# Nanobody edits against a death-on-curing family toxin

A tryptophan, followed directly by a histidine and a tyrosine, marks the binding site on the target, a type II toxin-antitoxin system death-on-curing family toxin from a Gemmatimonadota bacterium. The binder is a 115-residue nanobody. All structures and outcomes here come from computer prediction, and none is measured.

Target sequence: MLGVRDADALEAVLVRARQKWHYDADADLAGLAAAYGFGLATAHPFNDGNKRIALLTMAVFLGLNGKALDATEPELVQVITALAAGSLKEPQLAAWVRDHMVRLSL

Starting nanobody: QVQLVESGGALVQPGGSLRLSCAASGFTSGIDIVRWYRQAPGKEREWVAGMLVGSGDISYEDSVKGRFTISRDDARNTVYLQMNSLKPEDTAVYYCNVYVRRNYWGQGTQVTVSS

In silico complex, binder last:
């Protein structure tokens, strides 16, 4: 079971991500999902599993808004690994989500 | 063909109420994000309220929280901003904004709060 390492960091990530579309008229669903994913992957608010939680949170957020990620398992691992390593920044993550985001057909 | 038309702006006394409407037409896909912005003379446009249509998540700028209510009528493709307890500092042109693959803006409706 994953535990919270830094509750203030977690709250800051979630509040920033939730509020992003307020101040940026160009923020779309992909941009908001990337704010969650980038924040969780880089702020490390959990003891373990920050990469997996980032992916899950992006997928859940998109799902609640009628979208899904259409990407292979290797692609998902690659993008989350790049996030954790610092080689993929938030704008690039947003572009990646936008390229792999599809309408939920269910 | 895509069009947003705001209406409902008027001159009202402090403490009064107005309901703004934003009628959306020509959209063939679902609307993802709905927002209201306002711009007072000589100031930058500022966000007022917004809704993530899919999840139903709603947020308000702090100075309007408790006074303004955003809502949507899906059947009529219309977004509303109910404004209560209006103050002189609420005087602005109000714009609706929707996101469907890109931003769309209305022309704006003037709200003036003055005694």
């Amino acid at each position: 079971m994953l535990g919270v390492r830094d509750a203030d960091a977690l709250e800051a990530v979630l509040v920033r991500a939730r509020q992003k579309w307020h101040y940026d008229a160009d923020a779309d669903l992909a941009g908001l999902a990337a704010a969650y994913g980038f924040g969780l992957a880089t702020a490390h608010p959990f003891n373990d599993g920050n990469k997996r939680i980032a992916l899950l949170t992006m997928a859940v957020f998109l799902g609640l808004n009628g979208k899904a990620l259409d990407a292979t398992e290797p692609e998902l691992v690659q993008v989350i690994t790049a996030l954790a390593a610092g080689s993929l920044k938030e704008p690039q993550l947003a572009a990646w989500v936008r390229d792999h985001m599809v309408r939920l057909s269910l | 063909q895509v069009q947003l038309v705001e209406s409902g702006g008027a001159l009202v006394q402090p403490g009064g109420s107005l309901r703004l409407s934003c009628a959306a037409s020509g959209f063939t896909s679902g609307i993802d994000i709905v927002r209201w912005y306002r711009q007072a003379p000589g100031k930058e446009r500022e966000w007022v309220a917004g809704m993530l249509v899919g999840s139903g998540d709603i947020s308000y700028e702090d100075s309007v929280k408790g006074r303004f209510t955003i809502s949507r009528d899906d059947a009529r493709n219309t977004v509303y901003l109910q404004m209560n307890s209006l103050k002189p500092e609420d005087t602005a042109v109000y714009y609706c904004n929707v996101y469907v693959r890109r931003n769309y803006w209305g022309q704006g409706t003037q709200v003036t709060v003055s005694s």

Numbering is sequential along each chain, with no antibody scheme applied. The target's tryptophan, W21, ends a helix together with H22 and Y23. An acidic loop follows, from D24 to D28, and then helical L29. A second patch comprises L64, N65, G66 and K67. Each variant is built on the running best, initially the starting nanobody, and compared with it.

## G30E/I33L

Both edits fall in the binder's CDR1, where G30 grazes target R103 and I33 rests against target D28. If G30E/I33L is engineered into this binder, the target is predicted to find it a looser partner. No reliable pose emerges, and neither edit can be blamed individually.

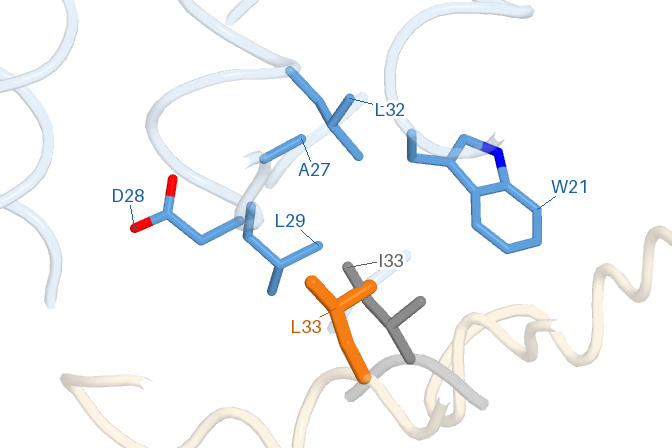
I33L beside target W21, D28 and L29, with the old side chain gray, the new one orange and target residues blue. These views use one predicted model apiece and draw its polar contacts as dashes; the text counts only contacts that most of the models share.

## R35Y

Binder R35, in CDR1, hydrogen-bonds to the target backbone at W21, A25 and A27 and lies against A25. With R35Y in place, the target is predicted to be engaged far worse than by the running best. The variant has no dependable placement. A rigid phenol probably cannot replace a flexible arginine that donates hydrogen bonds in several directions.

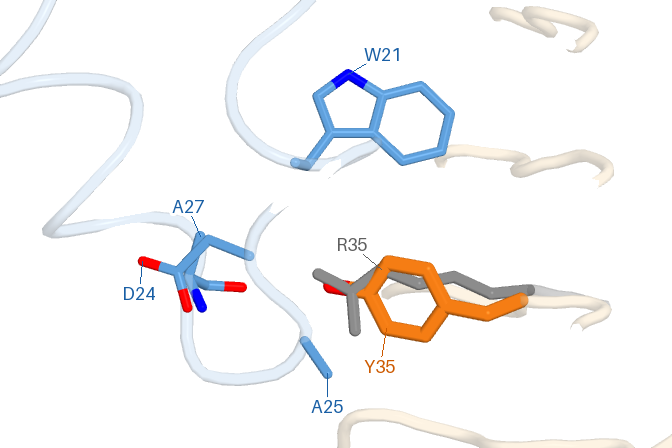
R35Y, laid onto the earlier design's pose, with target W21, D24, A25 and A27.

## R35G

This edit removes the side chain of the same backbone-binding arginine. Following R35G, the binder is expected to bind the target much more weakly, and its position is again uncertain. Glycine adds no bulk, so the loss of arginine's bonds is a likelier common explanation than crowding.

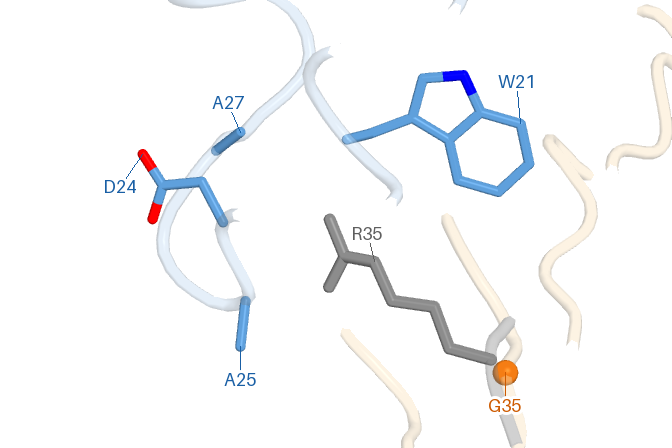
R35G, laid onto the earlier design's pose, with target W21, D24, A25 and A27.

## S55P

In CDR2, binder S55 touches target L64, forms a backbone-to-backbone hydrogen bond with it, and also bonds to N65 through its own backbone. The S55P variant is predicted to be a worse binder than the running best, with no trustworthy pose. Proline lacks an amide hydrogen and restricts the chain, which may disturb this backbone pairing.

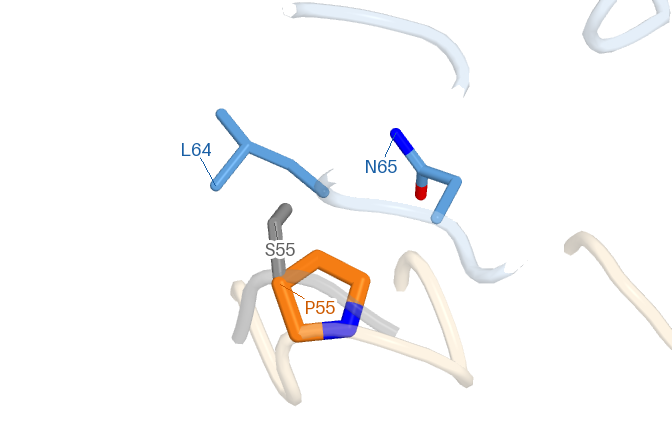
S55P beside target L64 and N65.

## D32L/D57I

Binder D32, in CDR1, contacts target L29 and forms a salt bridge with K67, while D57, in CDR2, only brushes W21. If both aspartates become hydrophobic through D32L/D57I, the target is expected to find the binder a much looser partner. The complex is not reliably placed. Loss of the salt bridge is a plausible cause, although D57I may contribute.

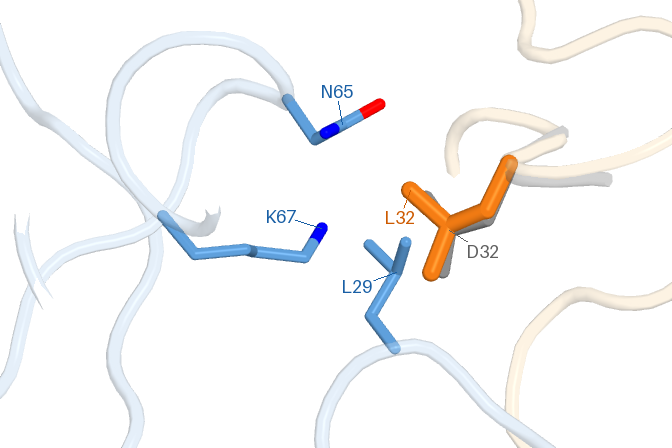
D32L, laid onto the earlier design's pose, with target L29, N65 and K67.

## S59E

Binder S59, in CDR2, lies against target W21 and H22 and hydrogen-bonds to H22. With S59E in place, the target is predicted to be engaged better than by the running best, and the edit is carried forward.

E59 keeps contact with H22 but loses the hydrogen bond and the W21 contact. In CDR3, binder Y99 gains contact with target D26, and binder N103 with A25. These shifts do not clearly explain the gain, though a negative charge may suit the neighbourhood of target R18.

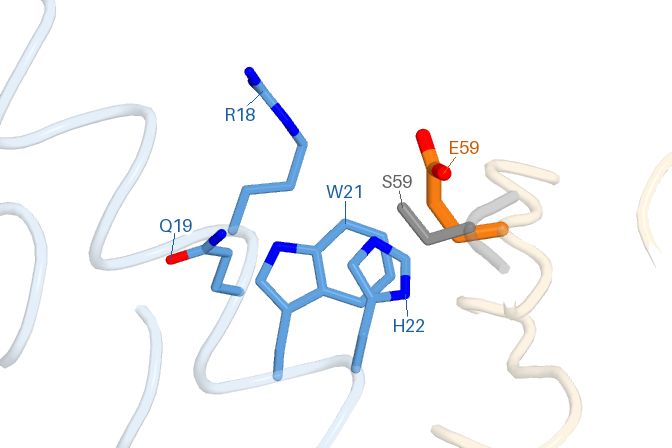
S59E with target R18, Q19, W21 and H22.

## D32W/N103R

Binder D32 pairs with target K67, and binder N103 touches A25 and hydrogen-bonds to D26. Following D32W/N103R, the binder is predicted to bind far more weakly. No dependable pose is found. Both edits replace a short polar side chain with a large one, and the salt bridge is again forfeited, but their effects cannot be separated.

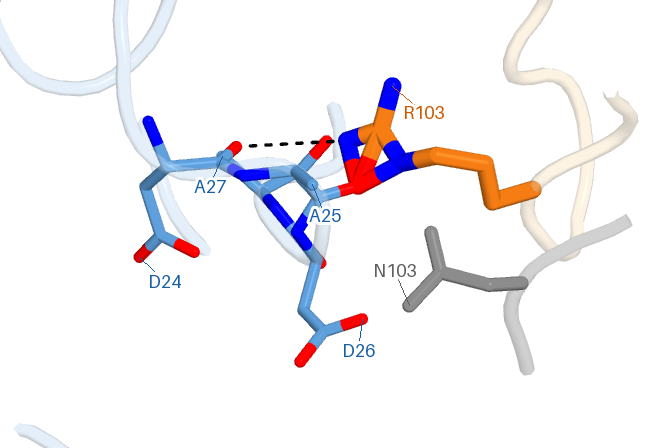
N103R beside the target loop at D24, A25, D26 and A27.

## Y99R

The ring of binder Y99 rests against target D26 and D28. The Y99R variant is computed to be a far worse binder than the running best, and its placement is unresolved. Although arginine complements aspartates in charge, this spot seems to favor the broad, flat surface of tyrosine.

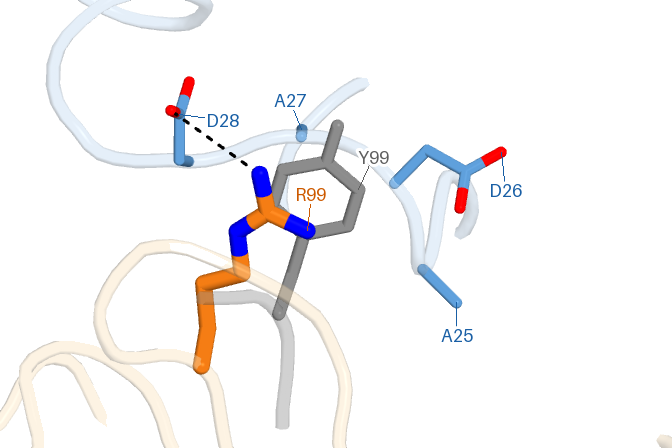
Y99R with target A25, D26, A27 and D28.

## L52V/D57N

In CDR2, binder L52 nestles against target W21, F61 and N65, and D57 lightly touches W21. If L52V/D57N is introduced, the target is predicted to find the binder a much looser partner. There is no reliable pose to inspect. The shorter valine may fail to reach the aromatic residues, but the loss of charge at position 57 could also matter.

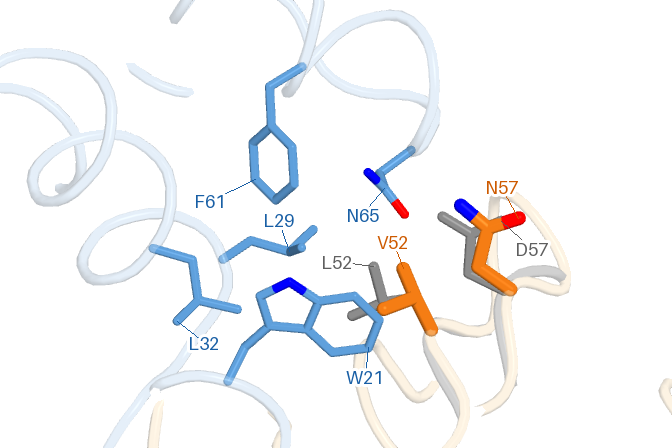
L52V/D57N, laid onto the earlier design's pose, with target W21, L29, F61 and N65.

## N103Q

This edit lengthens binder N103, which contacts target A25 and bonds to D26, by one methylene group. With N103Q in place, the target is expected to be engaged worse than by the running best. Q103 retains both interactions, while binder I33 gains contact with W21 and framework W105 loses A25. The extra length may nudge the binder out of its fit against the loop.

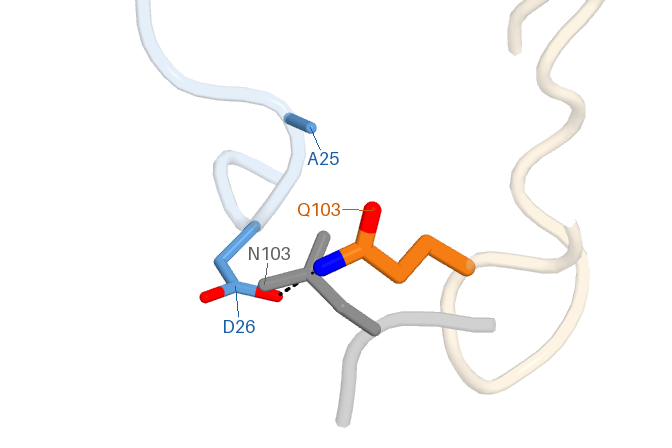
N103Q with target A25 and D26.

## Y99R/N103Q

These CDR3 edits are now combined, replacing the tyrosine against target D26 and D28 and the asparagine against A25 and D26. Following Y99R/N103Q, predicted binding is far weaker, and the pose is uncertain. The result resembles Y99R alone, with no sign that glutamine compensates.

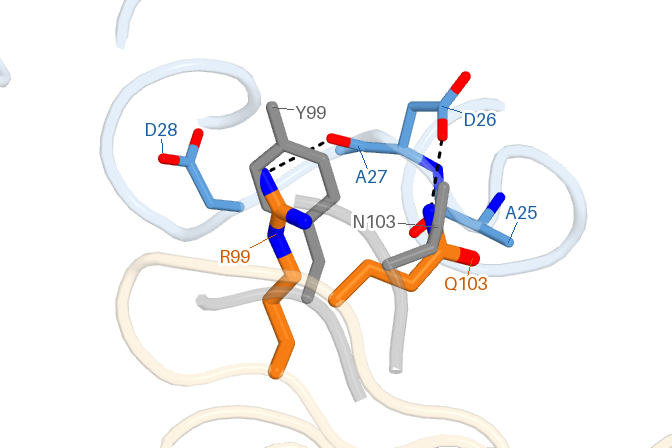
Y99R/N103Q with target A25, D26, A27 and D28.

## R35N

In the running best, binder R35 bonds to the target backbone at W21, D24 and A27 and touches A25. The R35N variant is predicted to be a worse binder than the running best.

N35 hydrogen-bonds only to W21. Binder I33 gains contact with W21 and Y99 trades its D26 contact for a hydrogen bond to D28, while S55 loses a bond to N65 and N103 loses A25. Asparagine fares less poorly than tyrosine or glycine did, perhaps because it preserves part of arginine's bonding role without reaching the loop.

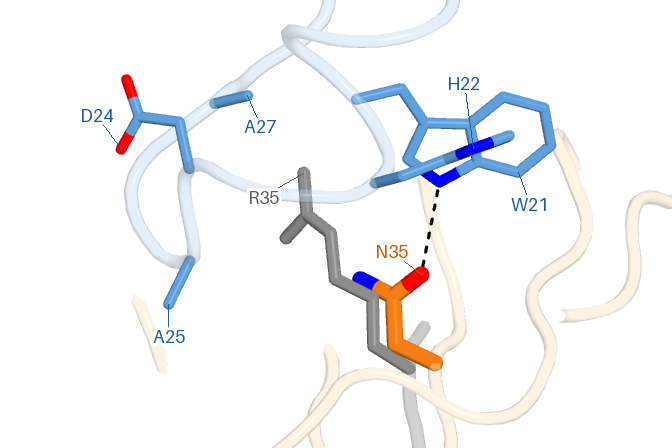
R35N with target W21, H22, D24, A25 and A27.

## I33V/Y99R

Binder I33 now lies against target D28 and L29, and Y99 against D26 and D28. If I33V/Y99R is engineered into the binder, the target is expected to find it a far looser partner. No credible placement results. Y99R alone produces a large drop, so little can be learned about the valine.

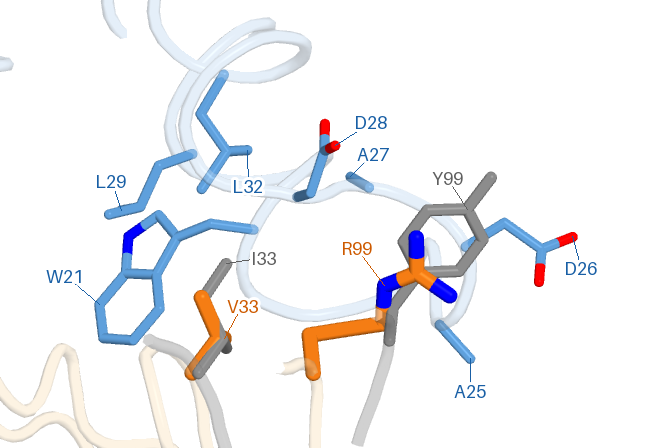
I33V/Y99R with target W21, D26, D28 and L29.

## E59S/Y99H

One edit returns binder E59, which touches target H22, to serine, and the other puts a smaller ring in place of Y99, beside D26 and D28. With E59S/Y99H in place, the target is predicted to be engaged worse than by the running best.

S59 recovers its W21 contact and H22 hydrogen bond, and H99 touches only D28. Binder S55 loses a bond to N65, and N103 loses A25. The reversion undoes an earlier gain and could account for the decline, leaving histidine's effect unclear.

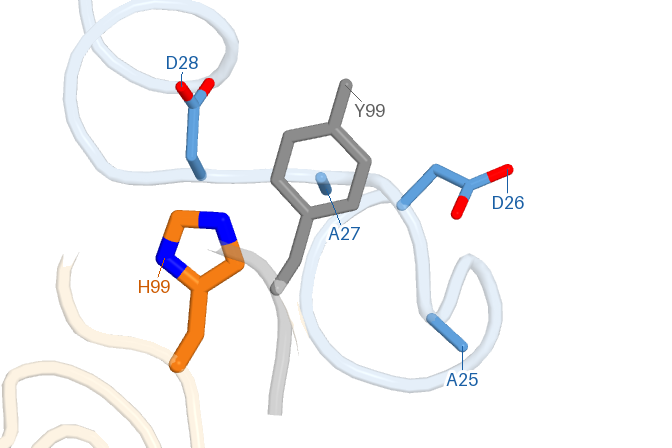
Y99H with target A25, D26, A27 and D28.

## N103L

Leucine is close in size to binder N103, which touches target A25 and bonds to D26, but it is nonpolar. Following N103L, the binder is predicted to bind more weakly. L103 lies against A25 and D26 without a hydrogen bond, and Y99 exchanges its D26 contact for a bond to D28. Taken with N103Q, this suggests that the position needs both polarity and short reach.

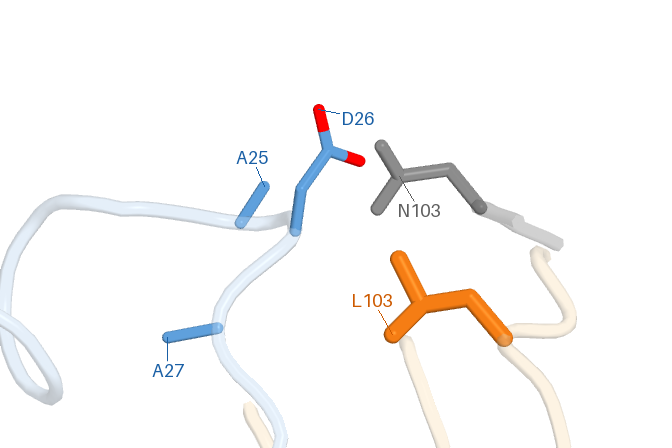
N103L with target A25, D26 and A27.

## M51L/G54Y

In CDR2, binder M51 has no persistent target contact, and G54 skims target L64 and N65. The M51L/G54Y variant is predicted to be a better binder than the running best, and both edits are kept.

L51 just reaches W21, and Y54 settles against N65 and G66, while binder S55 gives up its hydrogen bonds to N65. The ring plausibly covers surface that glycine leaves open, but neither edit is tested alone, so the gain belongs to the pair.

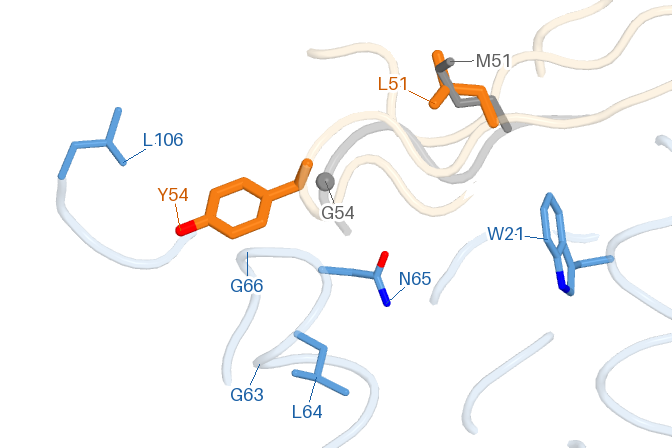
M51L/G54Y with target W21, L64, N65 and G66.

## The resulting design

The best design overall carries M51L/G54Y/S59E, all in CDR2. It is predicted to bind far better than the starting nanobody, with moderate confidence in the modelled interface. In this model, E59 contacts target R18, W21 and H22 and forms a salt bridge with R18, offering a possible reason for its benefit.

Final sequence: QVQLVESGGALVQPGGSLRLSCAASGFTSGIDIVRWYRQAPGKEREWVAGLLVYSGDIEYEDSVKGRFTISRDDARNTVYLQMNSLKPEDTAVYYCNVYVRRNYWGQGTQVTVSS

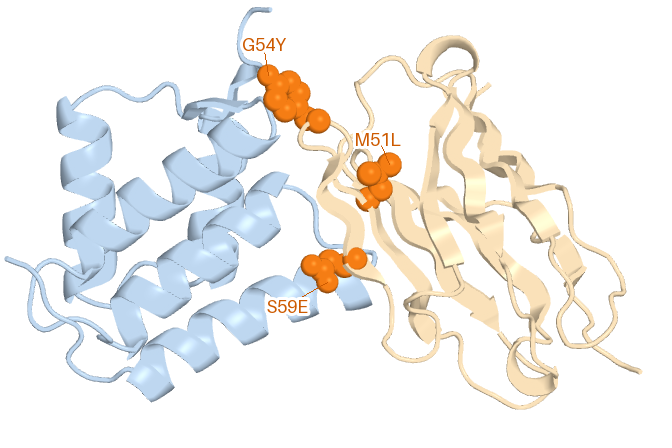
The whole final complex, with the target pale blue, the binder pale orange and side chains that differ from the start as orange spheres.

## What the target wants from a binder

Along the target's acidic loop, the predictions favor arginine at binder position 35 to bond with the backbone, tyrosine at 99 against D26 and D28, and a short, polar asparagine at 103. Binder framework residues Y37 and W105 flank A25, and W47 meets H22 and Y23, though none is varied.

Around target W21, the favored designs keep the hydrophobic binder residues I33 and L52, and they keep D32 opposite target K67. These preferences are less certain because those positions change only alongside others. Predicted gains come from glutamate at binder position 59, near target R18, and from leucine at 51 together with tyrosine at 54, whose ring covers N65 and G66.

The predictions disfavor replacing binder R35, placing proline at 55, and lengthening the side chain at 103 or making it nonpolar. They also argue against arginine at 99, despite the negative charge of the loop it faces.